# Side-chain swaps in a minibinder against a GreA/GreB domain protein

The target is a transcription elongation factor GreA/GreB domain protein, or possibly one domain of it.

Target sequence: METKSLSLSKSDFKLLKEHLEKSNMSAYNKEKLQAELKAATIYTEEELPSDVVCLKSEARIANVKTGKEFTFKLVMPEEANIKAQKVSVFAPIGIALFGYRTGDSINWEMPDGIQEFKILEVNRL

Starting binder, 67 residues: GMTKEEFKKELEKYQKKYPKQFESETSQRALKSVYKLIEEAKSDDETQELFESFEKFFPLIFGSASN

A model of the two together, with the target as the first chain:
């Protein structure tokens, strides 16, 4: 399995690191996130590429096989609201996409099996 | 439209059908947020729109990344 290089602002790096330290995640998931954070490229807010999934960004992703699209904003947990298409950065999909860029893909477990999702567009808000 | 009671029944069905998807603290916070939005809905039409959003986003919010 290839490890993709995450792109993170300084503030997002801190946010993820604090979540890792405080969260009740499995040892496997903690080790994975720790490795990703150690390998990450860290940017200032001004230098962060505009196509990086980050806090307060809007991501559009698609199931590669079916073409079904999802658009949502990544927010802090207290702002999460499915009616407004706001998803917590700490929800599973938020953690999975954080620091990835347009054109990157993830595998996602659905009730019908594992599906590949591709990031089509990221908009900084 | 959909009544609040109908939506709550659907939520109970989801929890019984996909119990592992609701085990984490993160998933429980998300579930609590959905119940709060149901109570804030002002009409059966608004409740129906909320339910459609829940069904759409369920696999992303309560799902998991593979590998």
């Amino acid at each position: 399995m290839e490890t993709k290089s995450l792109s993170l602002s300084k503030s997002d790096f801190k946010l993820l690191k604090e979540h890792l330290e405080k969260s009740n995640m499995s040892a496997y998931n903690k080790e994975k996130l720790q490795a990703e954070l150690k390998a990450a490229t860290i940017y200032t807010e001004e230098e962060l590429p505009s196509d990086v999934v980050c806090l307060k960004s809007e991501a559009r992703i698609a199931n590669v096989k079916t073409g079904k699209e999802f658009t949502f904003k990544l927010v802090m947990p207290e702002e999460a609201n499915i009616k407004a298409q706001k998803v917590s950065v700490f929800a599973p999909i938020g953690i999975a996409l954080f620091g990835y860029r347009t054109g990157d893909s993830i595998n996602w477990e659905m009730p019908d099996g594992i599906q590949e999702f591709k990031i089509l567009e990221v908009n900084r808000l | 439209g959909m009544t609040k009671e109908e939506f709550k029944k659907e939520l109970e069905k989801y929890q019984k059908k996909y119990p592992k998807q609701f085990e984490s603290e993160t998933s429980q916070r998300a579930l609590k947020s959905v119940y709060k939005l149901i109570e804030e809905a002002k009409s059966d039409d608004e409740t129906q729109e909320l339910f459609e959003s829940f069904e759409k986003f369920f696999p992303l919010i309560f799902g998991s990344a593979s590998n």

The target's site spans strand residues E69 to F72 and V87, helix and loop residues from P77 to K83 and F90 to I93, and the stretch around W108. The binder meets it mainly through helices 3 and 4 and its tail loop.

All structures and effects here are predicted, and none is measured. Each variant is made from the best design so far, called the baseline, and compared with it.

## L37E and F54Y

Binder L37 in helix 3 touches target N81, and F54 in helix 4 touches target I82. In silico, affinity declines relative to the baseline. The variant has no reliable pose, and neither swap can be blamed alone.

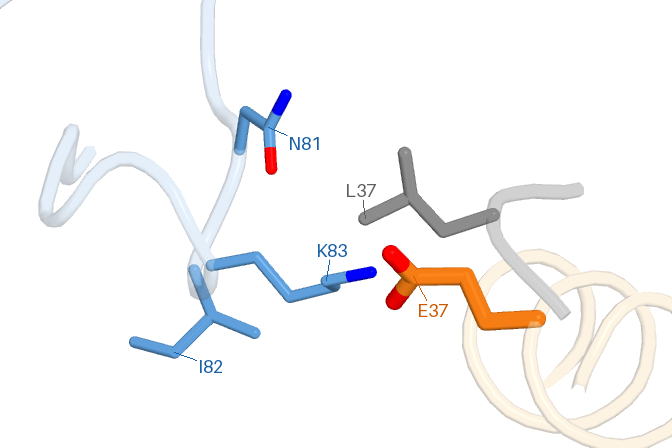
L37E near target N81, I82 and K83, with the old side chain gray, the new one orange and target residues blue. Each close-up shows one of several predicted models, with close polar atoms joined by dashes; the text goes by what most predictions agree on, which may be fewer bonds.

## R29Y and A65P

Binder R29 in helix 3 rests against target P77, and A65 in the tail against target W108. The variant is predicted to bind more tightly, and both swaps enter the baseline.

Y29 covers target P77 and E78, while P65 stays on target W108. Binder T26 gains target F90, and binder S33 and L60 hydrogen-bond to the backbones of target A80 and I93, respectively, though helix 4 loses some packing. A broader ring and a stiffer tail could each help, but their effects are not separated.

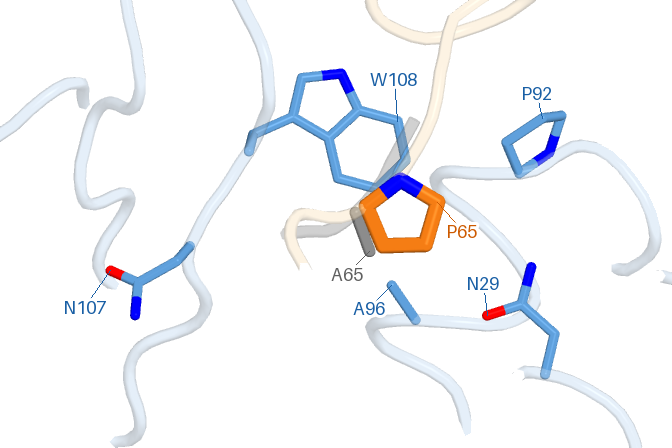
A65P near target P92, N107 and W108.

## L60K

Binder L60 in helix 4 nestles among target F70, I93 and F117, with a backbone hydrogen bond to I93. L60K appears highly detrimental to predicted binding. No dependable pose emerges, probably because burying a charge among these nonpolar residues is costly.

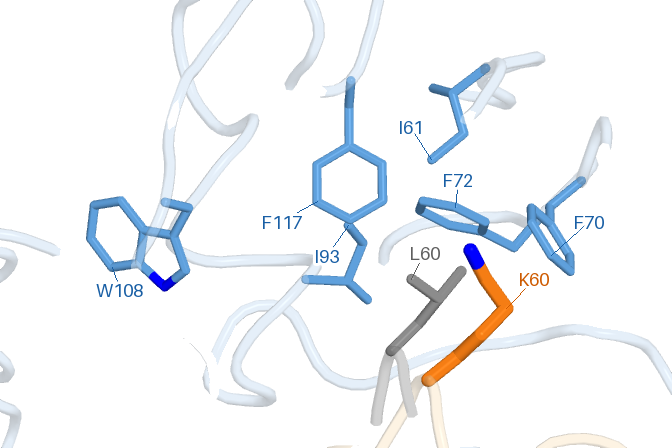
L60K near target F70, I93 and F117.

## L37T

Binder L37 lies against target N81. Taken on its own, L37T is predicted to disfavor binding. Threonine only grazes target N81 and I82, and helix 4 loses contacts with target I82 and V87. The short, branched side chain probably lacks reach.

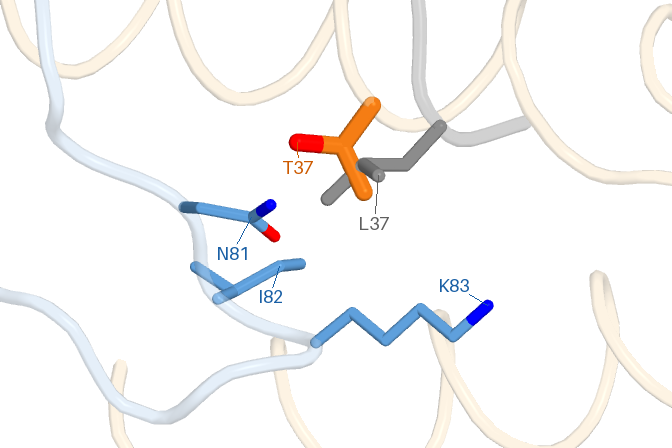
L37T beside target N81, I82 and K83.

## S33W and P65W

Binder S33 in helix 3 hydrogen-bonds to the backbone of target A80, and P65 touches target W108. The swaps yield a binder expected to grip far less firmly than the baseline. Its placement is uncertain; either bulky ring might crowd the interface.

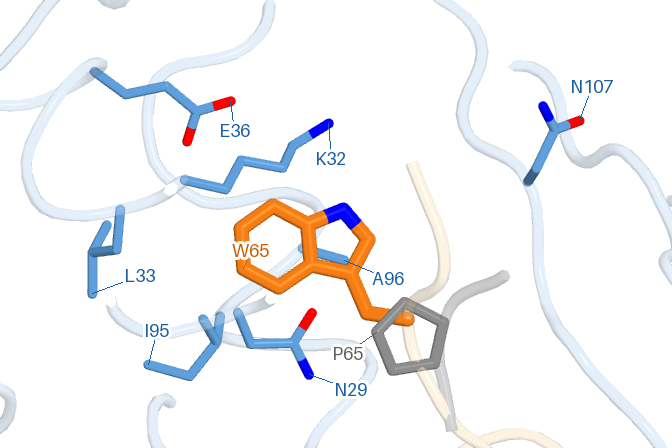
P65W near target N29, I95, A96 and N107.

## Q48K

Binder Q48 in helix 4 makes no lasting target contact. The variant's computed affinity is on par with the baseline, and the swap is not kept. Lysine finds no steady partner either, which likely explains the indifference.

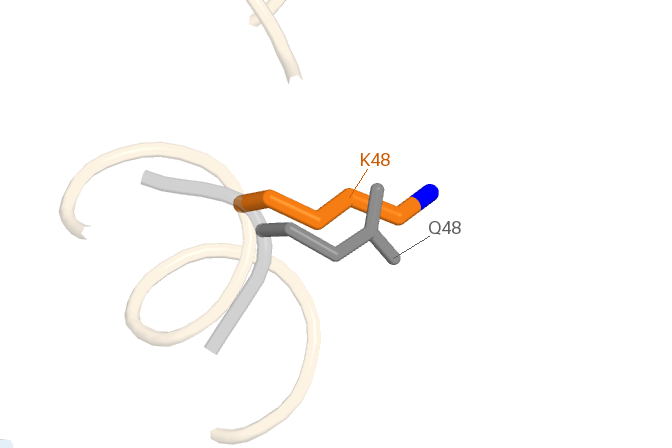
Q48K, with no target residue close enough to draw.

## L60R

Arginine replaces binder L60 against target F70, I93 and F117. The variant is modelled to bind far less tightly than the baseline. It cannot be placed reliably, and as with lysine, buried charge is the likely problem.

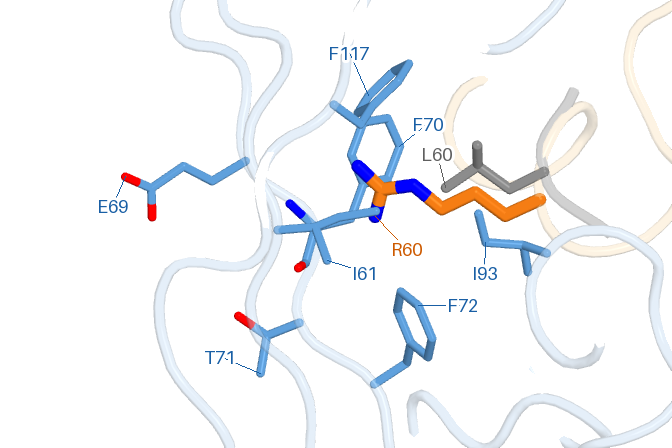
L60R laid onto the earlier design's pose, near target F70, I93 and F117.

## F57M

Binder F57 in helix 4 contacts target F72 and V87. F57M appears detrimental to computed binding. Methionine keeps F72 but loses V87, suggesting that the broad ring bridges these target strand residues better than a flexible chain.

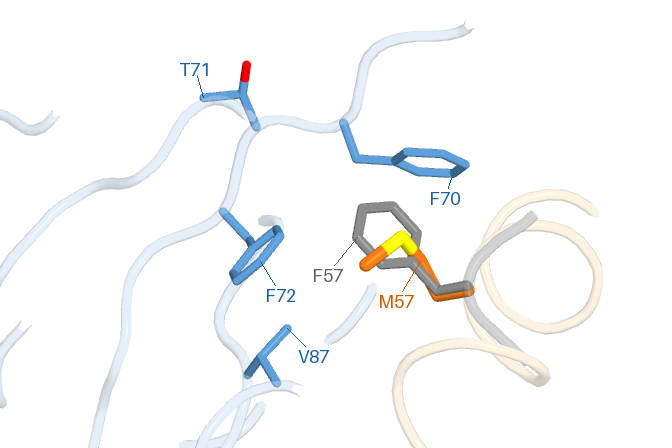
F57M beside target F70, F72 and V87.

## I61L

Binder I61 in helix 4 touches target V87. By itself, I61L is expected to disfavor binding. Leucine reaches target I82 as well as V87, and binder L60 gains target F72 but loses its backbone bond to target I93. The altered branching may nudge the helix out of position.

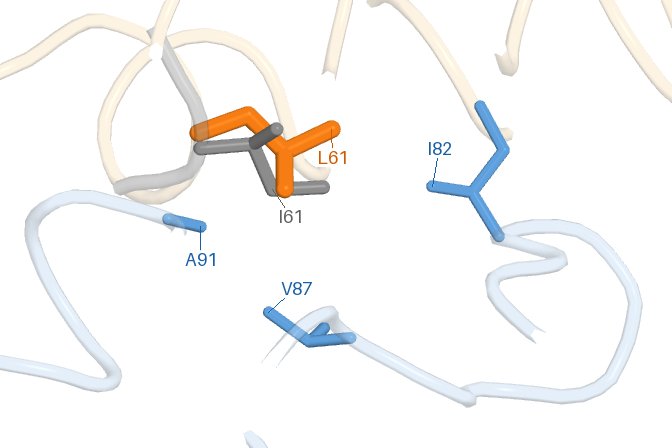
I61L near target I82, V87 and A91.

## S33N and F54A

Binder S33 bonds to the backbone of target A80, and F54 leans on target I82. This pair yields a weaker predicted grip than the baseline's. N33 only brushes target P77 and A80, and A54 hardly reaches target I82. Binder F57 also loses target V87, and L60 its backbone bond. Either swap could be loosening the fit.

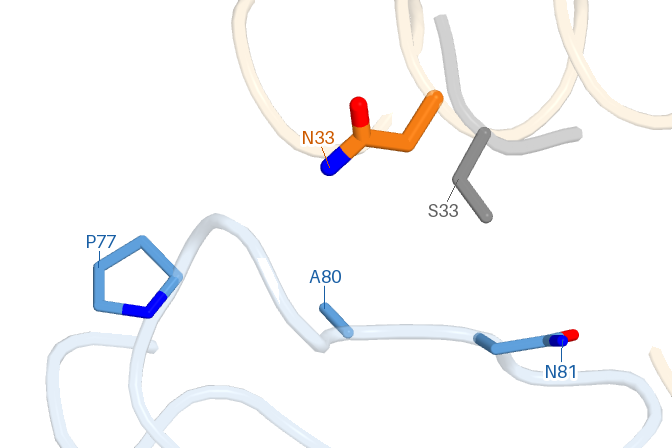
S33N near target P77, A80 and N81.

## L50I and F57S

In helix 4, binder L50 contacts target I82 and K83, while F57 contacts target F72 and V87. In silico, affinity falls far below the baseline. No trustworthy pose results. Loss of the ring is a plausible cause, given F57M, but L50I may contribute.

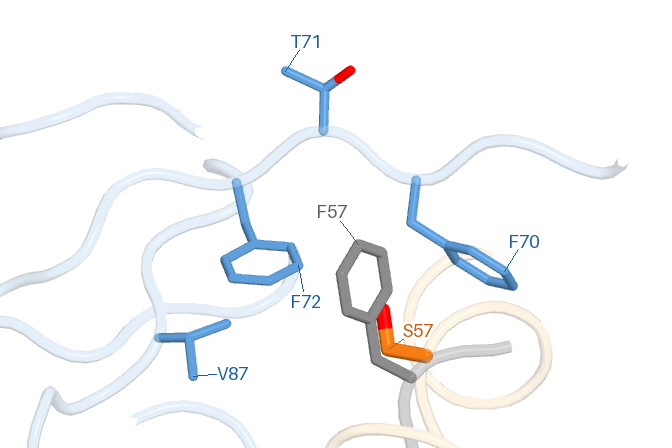
F57S beside target F70, F72 and V87.

## K56R

Binder K56 in helix 4 lies along target F70. The variant is predicted to bind more tightly and becomes the baseline. Arginine keeps that contact and adds a hydrogen bond to the backbone of target E69. Binder P59 gains target P111, while F54 leaves target I82. The guanidinium group's reach and hydrogen-bond donors probably suit this strand.

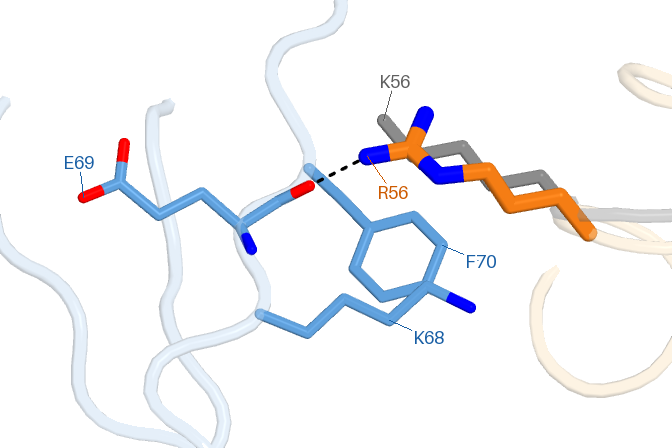
K56R beside target K68, E69 and F70.

## T26L

Binder T26 in helix 3 sits against target F90 and A91. T26L appears detrimental to modelled binding. Leucine meets target P92 instead, and the pose shifts. New contacts form with target F90 and P111, but binder Y29 loses target E78, L37 loses target K83, and S33 loses its hydrogen bond. The larger side chain seems to displace helix 3.

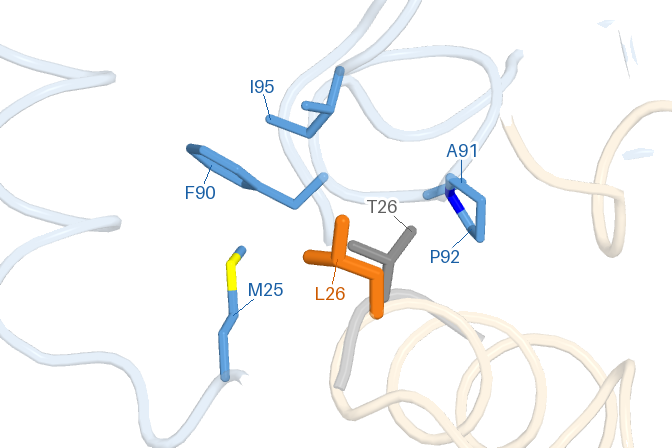
T26L near target F90, A91 and P92, with the old binder laid onto the new pose.

## R56M

Binder R56 touches target F70 and bonds to the backbone of target E69. Taken alone, R56M is predicted to disfavor binding strongly. Methionine retains the packing without the bond, and binder P59 loses target P111. Lysine also lacks that bond, so the loss of positive charge may matter too.

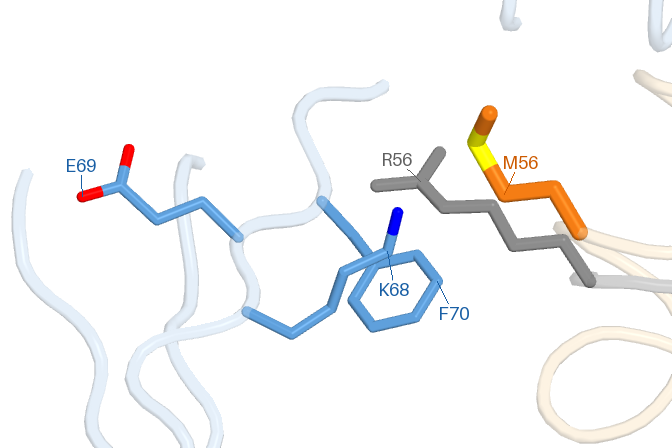
R56M beside target K68, E69 and F70.

## L60E

Binder L60 now contacts target F70, I93 and W108. L60E yields a binder expected to hold the target far less firmly than the baseline. Its pose is unresolved, and negative charge seems as unwelcome in this pocket as positive.

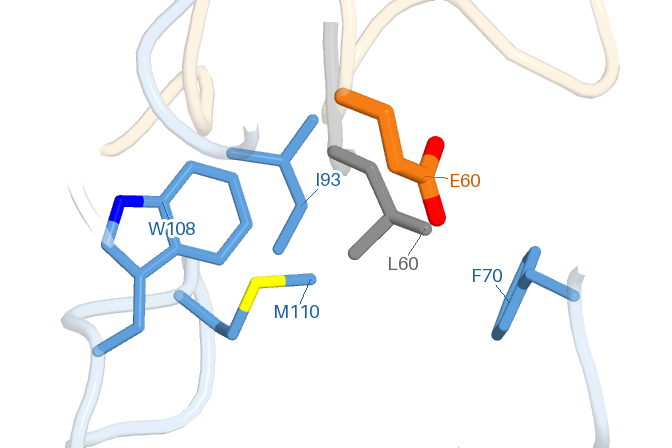
L60E near target F70, I93 and W108.

## L60Q

Glutamine replaces binder L60 among the same target residues. Computed affinity drops far below the baseline. Q60 retains target F70 and I93, including the backbone bond, but not W108. Binder F57 loses target F72, and binder P59 and S64 lose hydrogen bonds to target W108 and E109. Even uncharged polarity appears costly here.

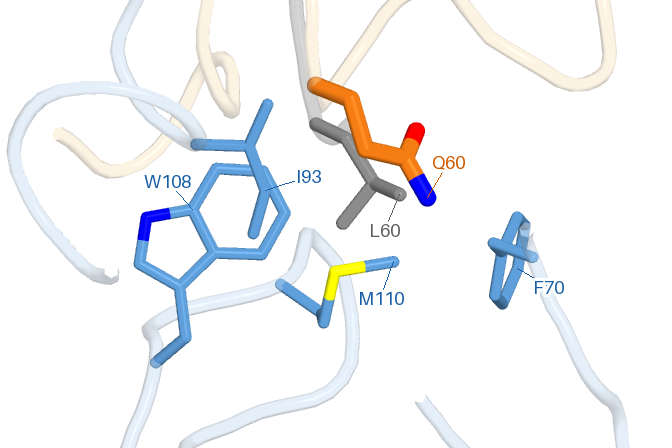
L60Q near target F70, I93 and W108.

## G63R

Binder G63 in the tail only skims target P92 and W108. The variant is predicted to bind about as tightly as the baseline and is not kept. Arginine presses against both residues and bonds to the backbone of target E109, but binder S64 and S66 lose backbone bonds to target E109 and N107. Gains and losses may cancel.

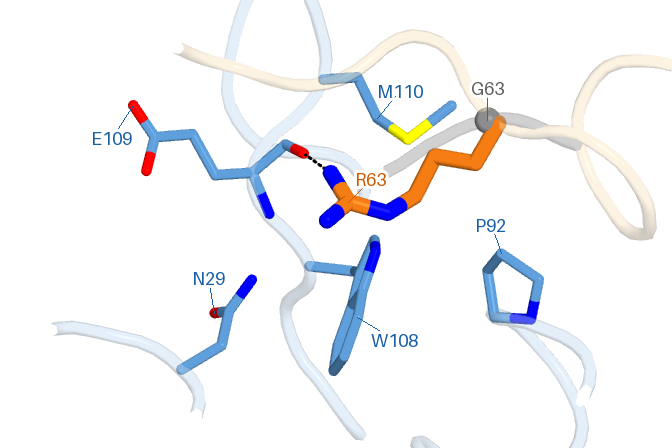
G63R near target P92, W108 and E109.

## L37N

Binder L37 now touches target N81 and K83. L37N appears beneficial to predicted binding and joins the baseline. Asparagine hydrogen-bonds to target N81 and stays against target K83, which binder L50 also picks up. Its amide probably matches this polar patch with a geometry that threonine cannot offer.

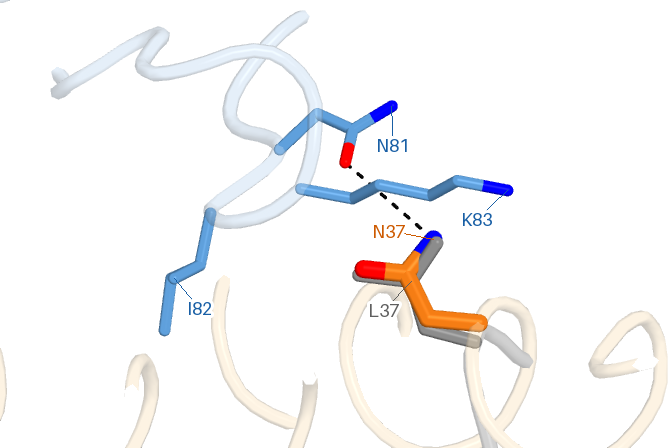
L37N beside target N81, I82 and K83.

## N37E

Binder N37 bonds to target N81 and rests on target K83. On its own, N37E is expected to disfavor binding. Glutamate touches target N81 and I82 and bonds to the backbones of target I82 and K83, while binder T26, L50 and F57 lose contacts. Its extra length or the cost of desolvating its charge may outweigh the new bonds.

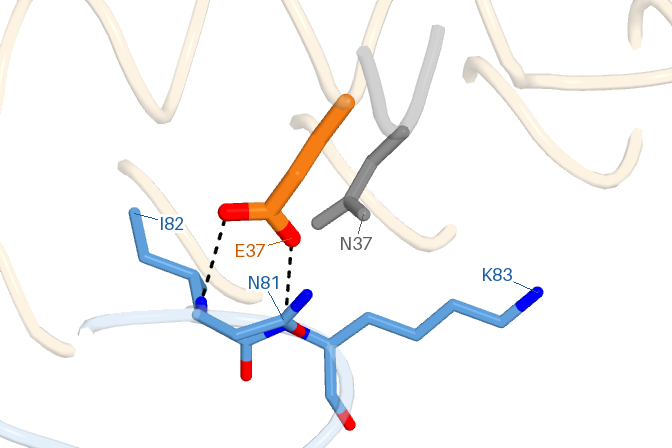
N37E beside target N81, I82 and K83.

## The resulting design

The best design carries R29Y, L37N, K56R and A65P, and its predicted binding is far better than the starting binder's. Its interface is modelled with confidence.

Final sequence: GMTKEEFKKELEKYQKKYPKQFESETSQYALKSVYKNIEEAKSDDETQELFESFERFFPLIFGSPSN

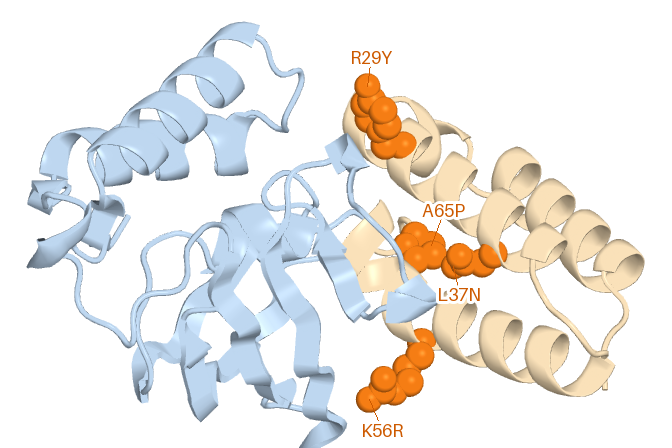
The whole final complex, with the target pale blue, the binder pale orange and side chains that differ from the start as orange spheres.

## What this target wants

The predictions favor a nonpolar core on binder helix 4: leucine at 60 against target F70 and I93, phenylalanine at 57 across target F72 and V87, and isoleucine at 61 against target I82 and V87. Around it they favor well-placed hydrogen bonds, from arginine at 56 to the backbone of target E69 and from asparagine at 37 to target N81.

On helix 3, compact threonine is preferred to leucine at 26. Binder Y29, S33 and P65 belong to the favored design, though none is tested alone, and the salt bridge from binder E46 to target K83 is never varied.

Above all, the predictions argue against charged or polar side chains at binder position 60 and methionine at 56. They also disfavor losing the ring at 57, leucine at 61, and threonine or glutamate at 37. Added contacts bring no predicted gain at 61 or 63, where existing backbone hydrogen bonds are lost in exchange.